The starting design is a 63-residue minibinder that lays its third strand alongside a strand of its target, a universal stress protein, and rests its helix on a largely hydrophobic surface next to it.

Target sequence: MYRRILVATDGSKLSDRAVEHALALADLTGAEVVALRVVPRYPVTYYEGGIALSAEEVRAVEKQWEAEARATVNAVKAAGQRRQVKVKPITVKSDLVAEAIIAAAKRHHCDLIVMASHGRRGLKRLLLGSETQQVLTHAHTPVLVLR

Starting design: SINGLPVRYRIREPDDGSGIYEIYETPYKGYTLIFSKEESQDEELFRELMRESVRIFIEEVDR

Predicted starting complex, target first:
Amino acid sequence: MYRRILVATDGSKLSDRAVEHALALADLTGAEVVALRVVPRYPVTYYEGGIALSAEEVRAVEKQWEAEARATVNAVKAAGQRRQVKVKPITVKSDLVAEAIIAAAKRHHCDLIVMASHGRRGLKRLLLGSETQQVLTHAHTPVLVLR
Amino acid sequence: SINGLPVRYRIREPDDGSGIYEIYETPYKGYTLIFSKEESQDEELFRELMRESVRIFIEEVDR
């Protein structure tokens, strides 16, 4: 059966359901969990009127984003402890969310990826987010998506 | 069907030659569970995963 499950979370309610599902699977199978949150880089497109943050200001913003991401994955570890599931919390800084998820699964030897995807409203059917579609298309590891 | 739920099945073959992927979708009470696996992967192990995941999914949605 599966031995290590990667769950990608962004702290949203739907991703919390993905986390609970991953923890339930891990509890049932004896697997460990790697909890991942991908942290964005400071984007150039947020410059306004030619005013740019200093390198120090950019580093401070990115450090804050990292701290928030760390808190999110540590909460997953705490939830895992209540279920007696070992959770390794990790964060990865990247603008390429799907690639970061796939790379993390490979680096940590995960044999299942669990993630959530919000559908788009206003269409006659829901569509998967672009990052989720990329993971489903390119991962060599089985992928489970909740939407 | 998996655990009595309808399952949609489709094949995806990415243009970059990365492989052939099987997609299984099972909806329940407004939520959808989607599985993807590469066609060459162990079918029996994956089917067992799907059965257990669908069972957990139903319980989570009904909670």
């Amino acid at each position: 059966m599966y031995r290590r499950i990667l769950v990608a979370t962004d702290g949203s309610k739907l991703s919390d359901r993905a986390v609970e599902h991953a923890l339930a699977l891990a509890d049932l199978t004896g697997a460990e969990v790697v909890a991942l949150r991908v942290v964005p880089r400071y984007p150039v497109t947020y410059y306004e009127g030619g005013i740019a943050l200093s390198a120090e200001e950019v580093r401070a913003v990115e450090k804050q984003w990292e701290a928030e991401a760390r808190a999110t994955v540590n909460a997953v570890k705490a939830a895992g402890q209540r279920r007696q599931v070992k959770v390794k919390p990790i964060t990865v800084k990247s603008d390429l969310v799907a690639e970061a998820i796939i790379a993390a699964a490979k680096r940590h030897h995960c044999d299942l990826i669990v993630m959530a995807s919000h559908g788009r409203r206003g269409l006659k059917r829901l569509l998967l987010g672009s990052e989720t579609q990329q993971v489903l298309t390119h991962a060599h590891t089985p992928v489970l998506v909740l939407r | 069907s998996i655990n009595g739920l309808p399952v949609r099945y489709r094949i995806r073959e990415p243009d970059d030659g990365s492989g052939i992927y099987e997609i299984y979708e099972t909806p329940y009470k407004g939520y959808t569970l989607i599985f993807s696996k590469e066609e060459s992967q162990d079918e029996e192990l994956f089917r067992e995963l799907m059965r257990e995941s669908v069972r957990i999914f139903i319980e989570e949605v009904d909670r």

Every structure and binding outcome described here comes from computational prediction, not measurement.

Binder residues T32, I34 and S36 form backbone hydrogen bonds with target R147, V145 and V143, while binder L33 and F35 cover target L144. From the binder's helix, L49 meets target Y2 and L112, and I56 meets target H21, A24 and L25. Each candidate makes one swap in the working design, meaning the best design so far, and is compared with it.

## Candidate 1: Y21H

Q: What happens when histidine replaces tyrosine in the binder's second strand?

A: Y21H is expected to help, and it enters the working design. Tyrosine only skims the target from L136 to H140. Histidine rests against target T137 and hydrogen-bonds to the backbone of T137 and A139, while binder D16 gains a hydrogen bond to target H138. The smaller ring probably places its polar atoms better against this exposed backbone.

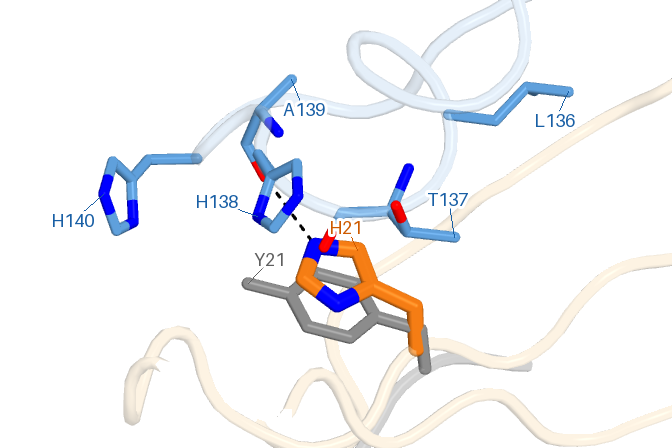
Y21H near target L136 to H140, with the old side chain gray, the new one orange and target residues blue. These views use one predicted model apiece and draw its polar contacts as dashes; the discussion ignores those that don't recur across predictions.

## Candidate 2: Y31F

Q: Does removing this tyrosine's hydroxyl from the binder's third strand matter?

A: Y31F is expected to make little difference and is not kept. Phenylalanine retains tyrosine's contact with target R17 but leaves L14, and binder E38 loses its hydrogen bond to target H140. The ring seems sufficient here.

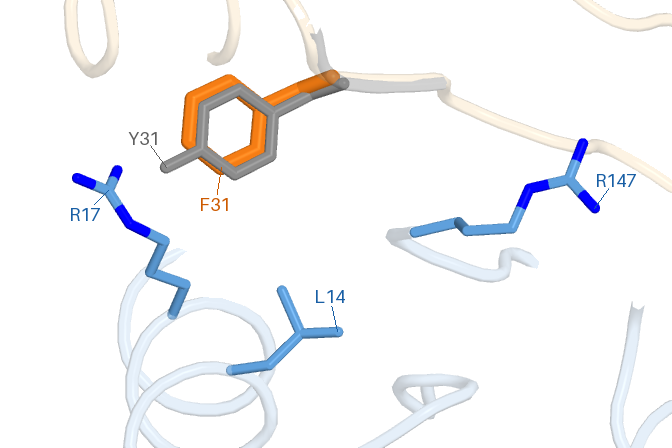
Y31F beside target L14, R17 and R147.

## Candidate 3: E52L

Q: How does leucine fare in place of a glutamate on the binder's helix?

A: E52L is expected to help and is carried forward. Glutamate lies against target L28; leucine meets target M1 instead, and binder I56 picks up L28. A few contacts with target L136 and T137 lapse. A nonpolar side chain plausibly suits these greasy neighbours better than a charge does.

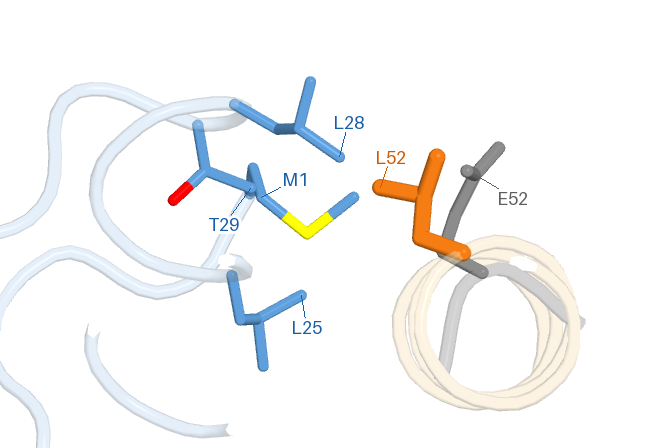
E52L among target M1, L25, L28 and T29.

## Candidate 4: G30E

Q: What if a glycine in a binder loop becomes glutamate?

A: No real change is expected from G30E, so glycine stays. It has no lasting target contact, and glutamate merely grazes target R125. Additions elsewhere, including a salt bridge from binder E25 to target R147, bring no evident benefit.

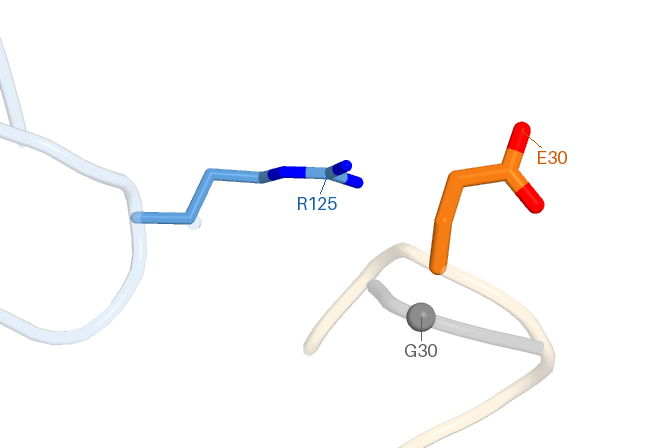
G30E next to target R125.

## Candidate 5: E60S

Q: What follows from shortening a glutamate to serine late in the binder's helix?

A: E60S is expected to be neutral and is set aside. Glutamate touches and hydrogen-bonds to target H21, whereas serine just brushes target R17. Binder L33 gains contact with target H21, so the hydrogen bond may be dispensable or its loss offset.

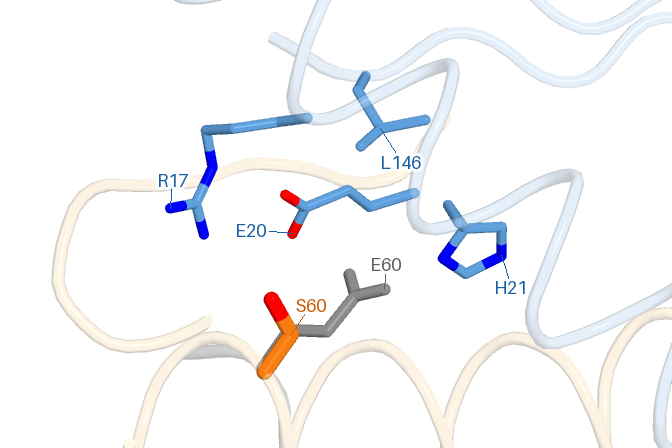
E60S with target R17, E20, H21 and L146.

## Candidate 6: R12A

Q: What does trimming an arginine to alanine do in the binder's first strand?

A: The R12A swap is expected to help, and the working design adopts it. Arginine's hydrogen bond to target T137 gives way to close contact through alanine's methyl group. Binder P14 and S18 now reach target H138, and binder H21 regains target T137. Removing a long, flexible side chain may let this region settle closer.

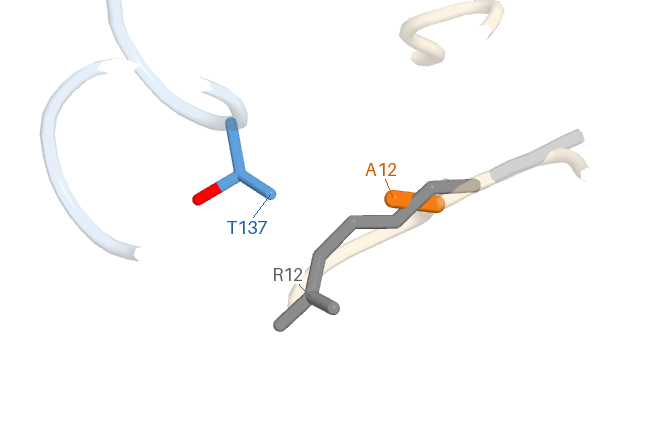
R12A beside target T137.

## Candidate 7: Y31F

Q: How does phenylalanine at binder position 31 fare with E52L/R12A in place?

A: Again, Y31F is expected neither to help nor to hurt, and tyrosine remains. Either ring leans on target R17, suggesting that the hydroxyl adds little in this setting too.

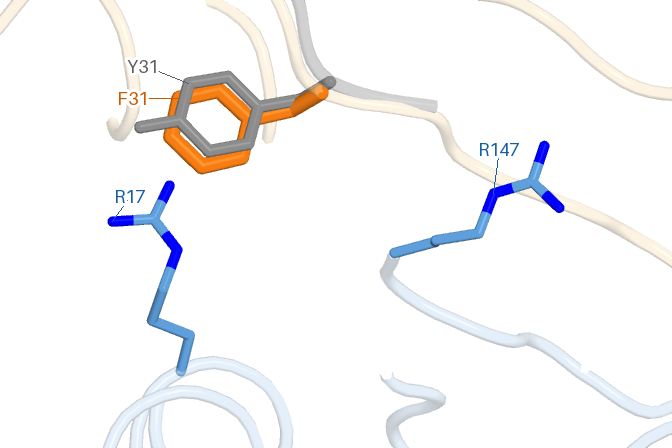
Y31F near target R17 and R147.

## Candidate 8: E38Q

Q: What comes of trading an acid for its amide in the binder's third strand?

A: E38Q is expected to leave binding much the same and is not adopted. Glutamine stays against target H140 but lacks glutamate's hydrogen bond to it, and binder D16, S18 and H21 lose contacts with target H138. These interactions with the target's loop appear to have some slack.

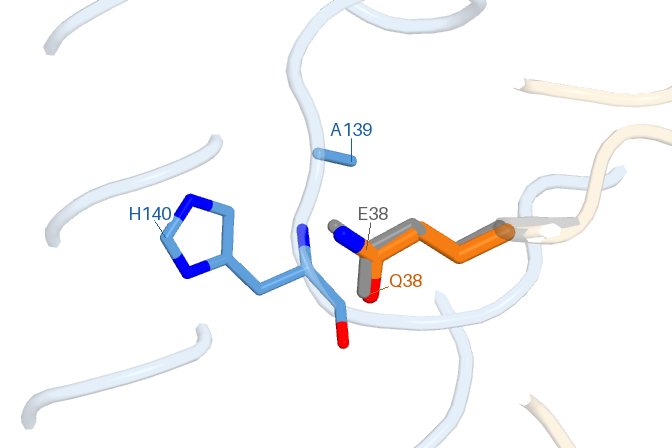
E38Q alongside target A139 and H140.

## Candidate 9: V61W

Q: What if tryptophan replaces valine near the end of the binder's helix?

A: V61W is expected to hurt, so valine stays. Valine lightly touches target R17, while tryptophan finds no stable partner. Neighbouring binder E60 also loses its hold on target H21. Since E60S gives up that interaction without penalty, the contacts do not fully explain this result.

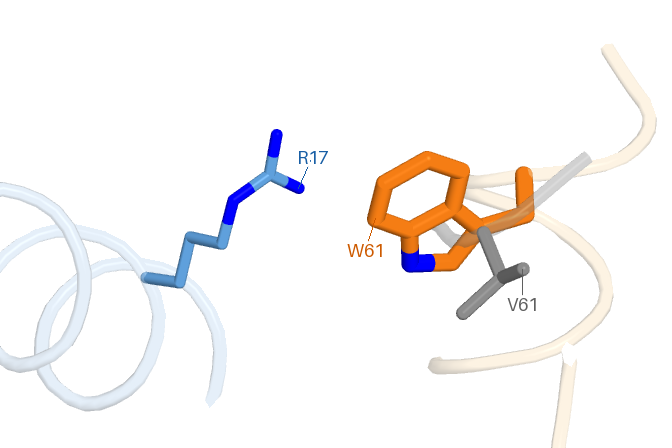
V61W near target R17.

## Candidate 10: L49V

Q: How does the binder's helix respond when this leucine shrinks to valine?

A: L49V is expected to hurt and is dropped. Leucine spans target Y2, L25 and L112, but valine reaches only Y2. The shorter side chain probably leaves this hydrophobic pocket underfilled.

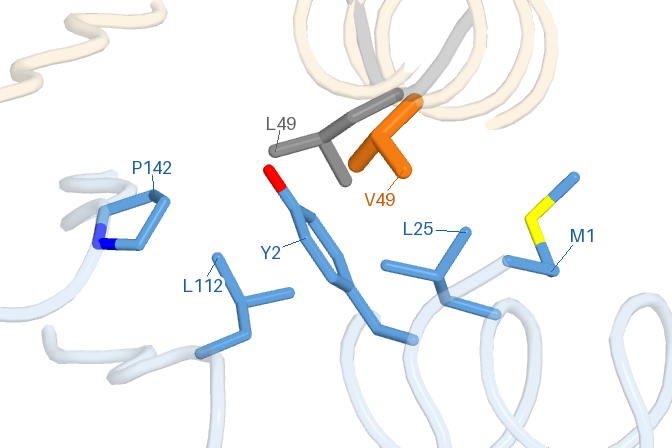
L49V among target M1, Y2, L25, L112 and P142.

## Candidate 11: L49Y

Q: What does tyrosine do at the same binder position?

A: With L49Y, binding is expected to hold about level, and leucine is retained. Tyrosine preserves the contacts with target Y2, L25 and L112. Binder Y31, L52 and F57 also gain target L14, L25 and R17, respectively. The cost of burying a hydroxyl may cancel any benefit from the ring.

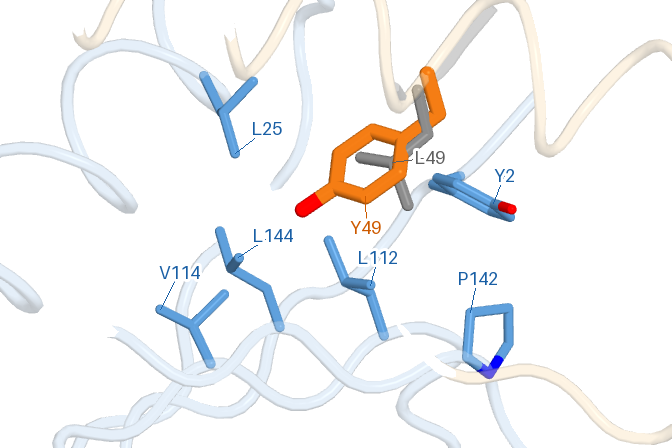
L49Y with target Y2, L25, L112, V114, P142 and L144.

## Candidate 12: S36Q

Q: What happens when a serine in the binder's third strand grows into glutamine?

A: S36Q is expected to hurt badly and is discarded. Glutamine keeps serine's hydrogen bonds to the backbone of target L136 and V143, and even adds one to A139. However, binder P14, D16 and S18 all lose contacts with target H138. The longer side chain may crowd a tight junction, though E38Q tolerates some of the same losses, so the cause is uncertain.

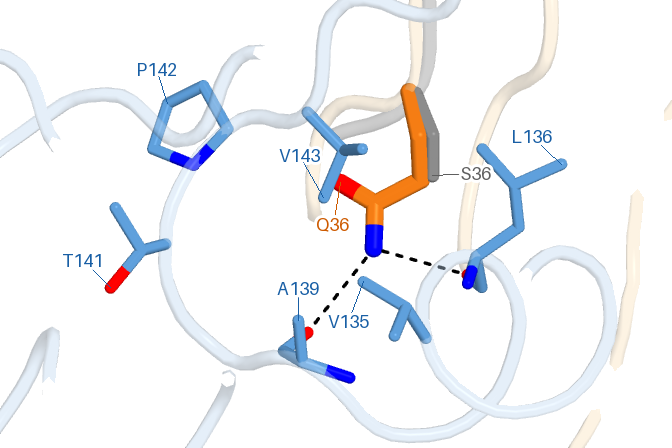
S36Q amid target V135, L136, A139, T141, P142 and V143.

## Candidate 13: L49F

Q: How does phenylalanine compare with leucine at position 49 of the binder's helix?

A: L49F is expected to help, and it joins the working design. The ring keeps leucine's contacts with target Y2, L25 and L112 and extends to L144. Binder Y31, L52 and F57 make the same gains as with tyrosine, so those alone are unlikely to be the reason. Taken together, the variants suggest a pocket that favors ample, wholly nonpolar bulk.

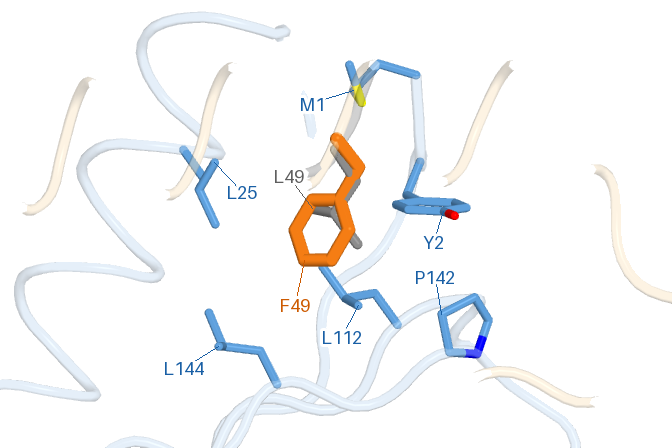
L49F among target M1, Y2, L25, L112, P142 and L144.

## Candidate 14: F35S

Q: What if serine takes the place of phenylalanine in the binder's third strand?

A: F35S is expected to hurt severely, so phenylalanine remains. The ring presses against target L144, whereas serine scarcely reaches V143 or L144. Binder L33 also loses target L144, and binder Y31 loses its contact with target L14 and hydrogen bond to R17. The ring likely supports the surrounding hydrophobic core as well as making its own contact.

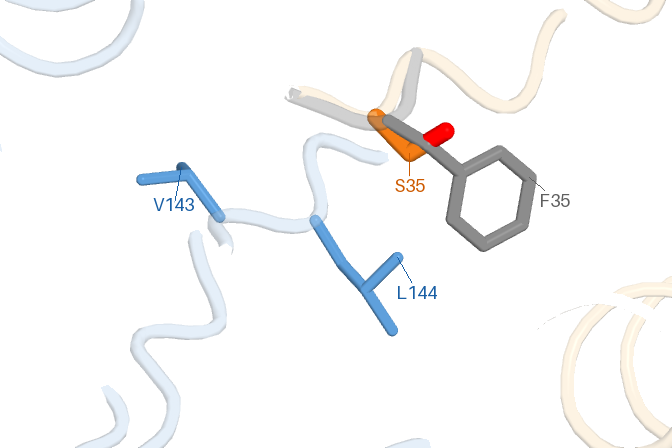
F35S beside target V143 and L144.

## Candidate 15: I34W

Q: What does exchanging isoleucine for tryptophan do on that same binder strand?

A: The I34W swap is expected to hurt and is left behind. Tryptophan retains the contacts with target L128, L136 and V145, keeps the backbone pairing and adds R147. Elsewhere, binder Y31, S53 and F57 lose interactions with target L14, H21 and R17, respectively. The bulky ring may tilt the binder away from that target helix.

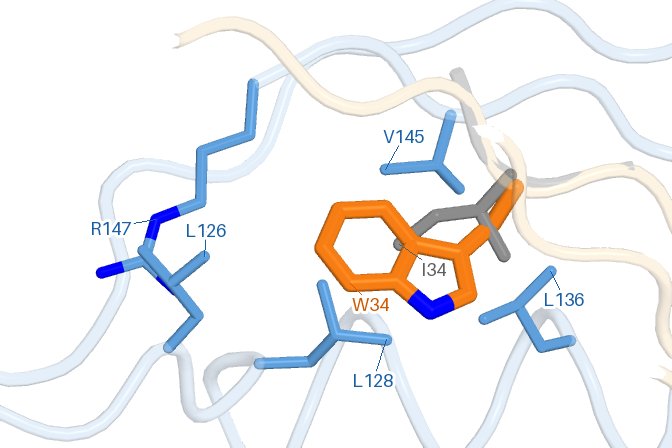
I34W with target L126, L128, L136, V145 and R147.

## Candidate 16: S53V

Q: How does valine fare in place of a serine on the binder's helix?

A: S53V is expected to hurt, and serine stays. Valine gains contact with target L25 and L144 but gives up serine's hydrogen bond to target H21. Binder I56 and F57 also slip from target A24 and R17. A small polar group seems to fit here better than added hydrophobic bulk.

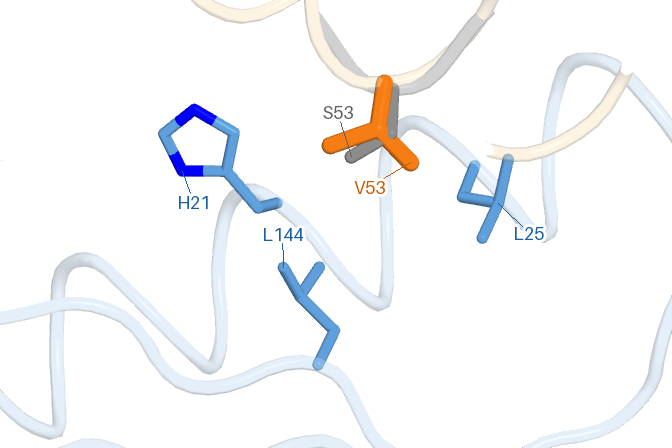
S53V near target H21, L25 and L144.

## The final design

The best design overall is candidate 13, which carries R12A/Y21H/L49F/E52L. Together these swaps are expected to help greatly relative to the start, and the interface is predicted with confidence.

Final sequence: SINGLPVRYRIAEPDDGSGIHEIYETPYKGYTLIFSKEESQDEELFREFMRLSVRIFIEEVDR

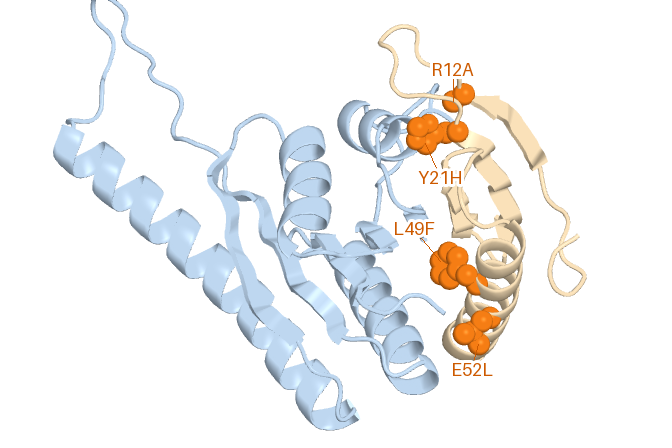
The whole final complex, with the target pale blue, the binder pale orange and side chains that differ from the start as orange spheres.

## What this target wants

The predictions favor a binder strand that pairs with target V143 to R147. On that strand they prefer phenylalanine at 35 against target L144, isoleucine at 34 and a compact serine at 36. On the binder's helix they favor a nonpolar aromatic ring at 49, filling the pocket of target Y2, L25, L112 and L144, with leucine at 52 and a small hydrogen-bonding residue at 53 facing target H21. Around target T137, they favor alanine at binder position 12 and histidine at 21.

The swaps tried at binder positions 30, 31, 38 and 60 make little predicted difference. Those most worth avoiding are serine at 35 and glutamine at 36, followed by tryptophan at 34 or 61 and valine at 49 or 53. Extra bulk is favored where it appears to fill a hydrophobic pocket, but new contacts alone do not ensure better predicted binding.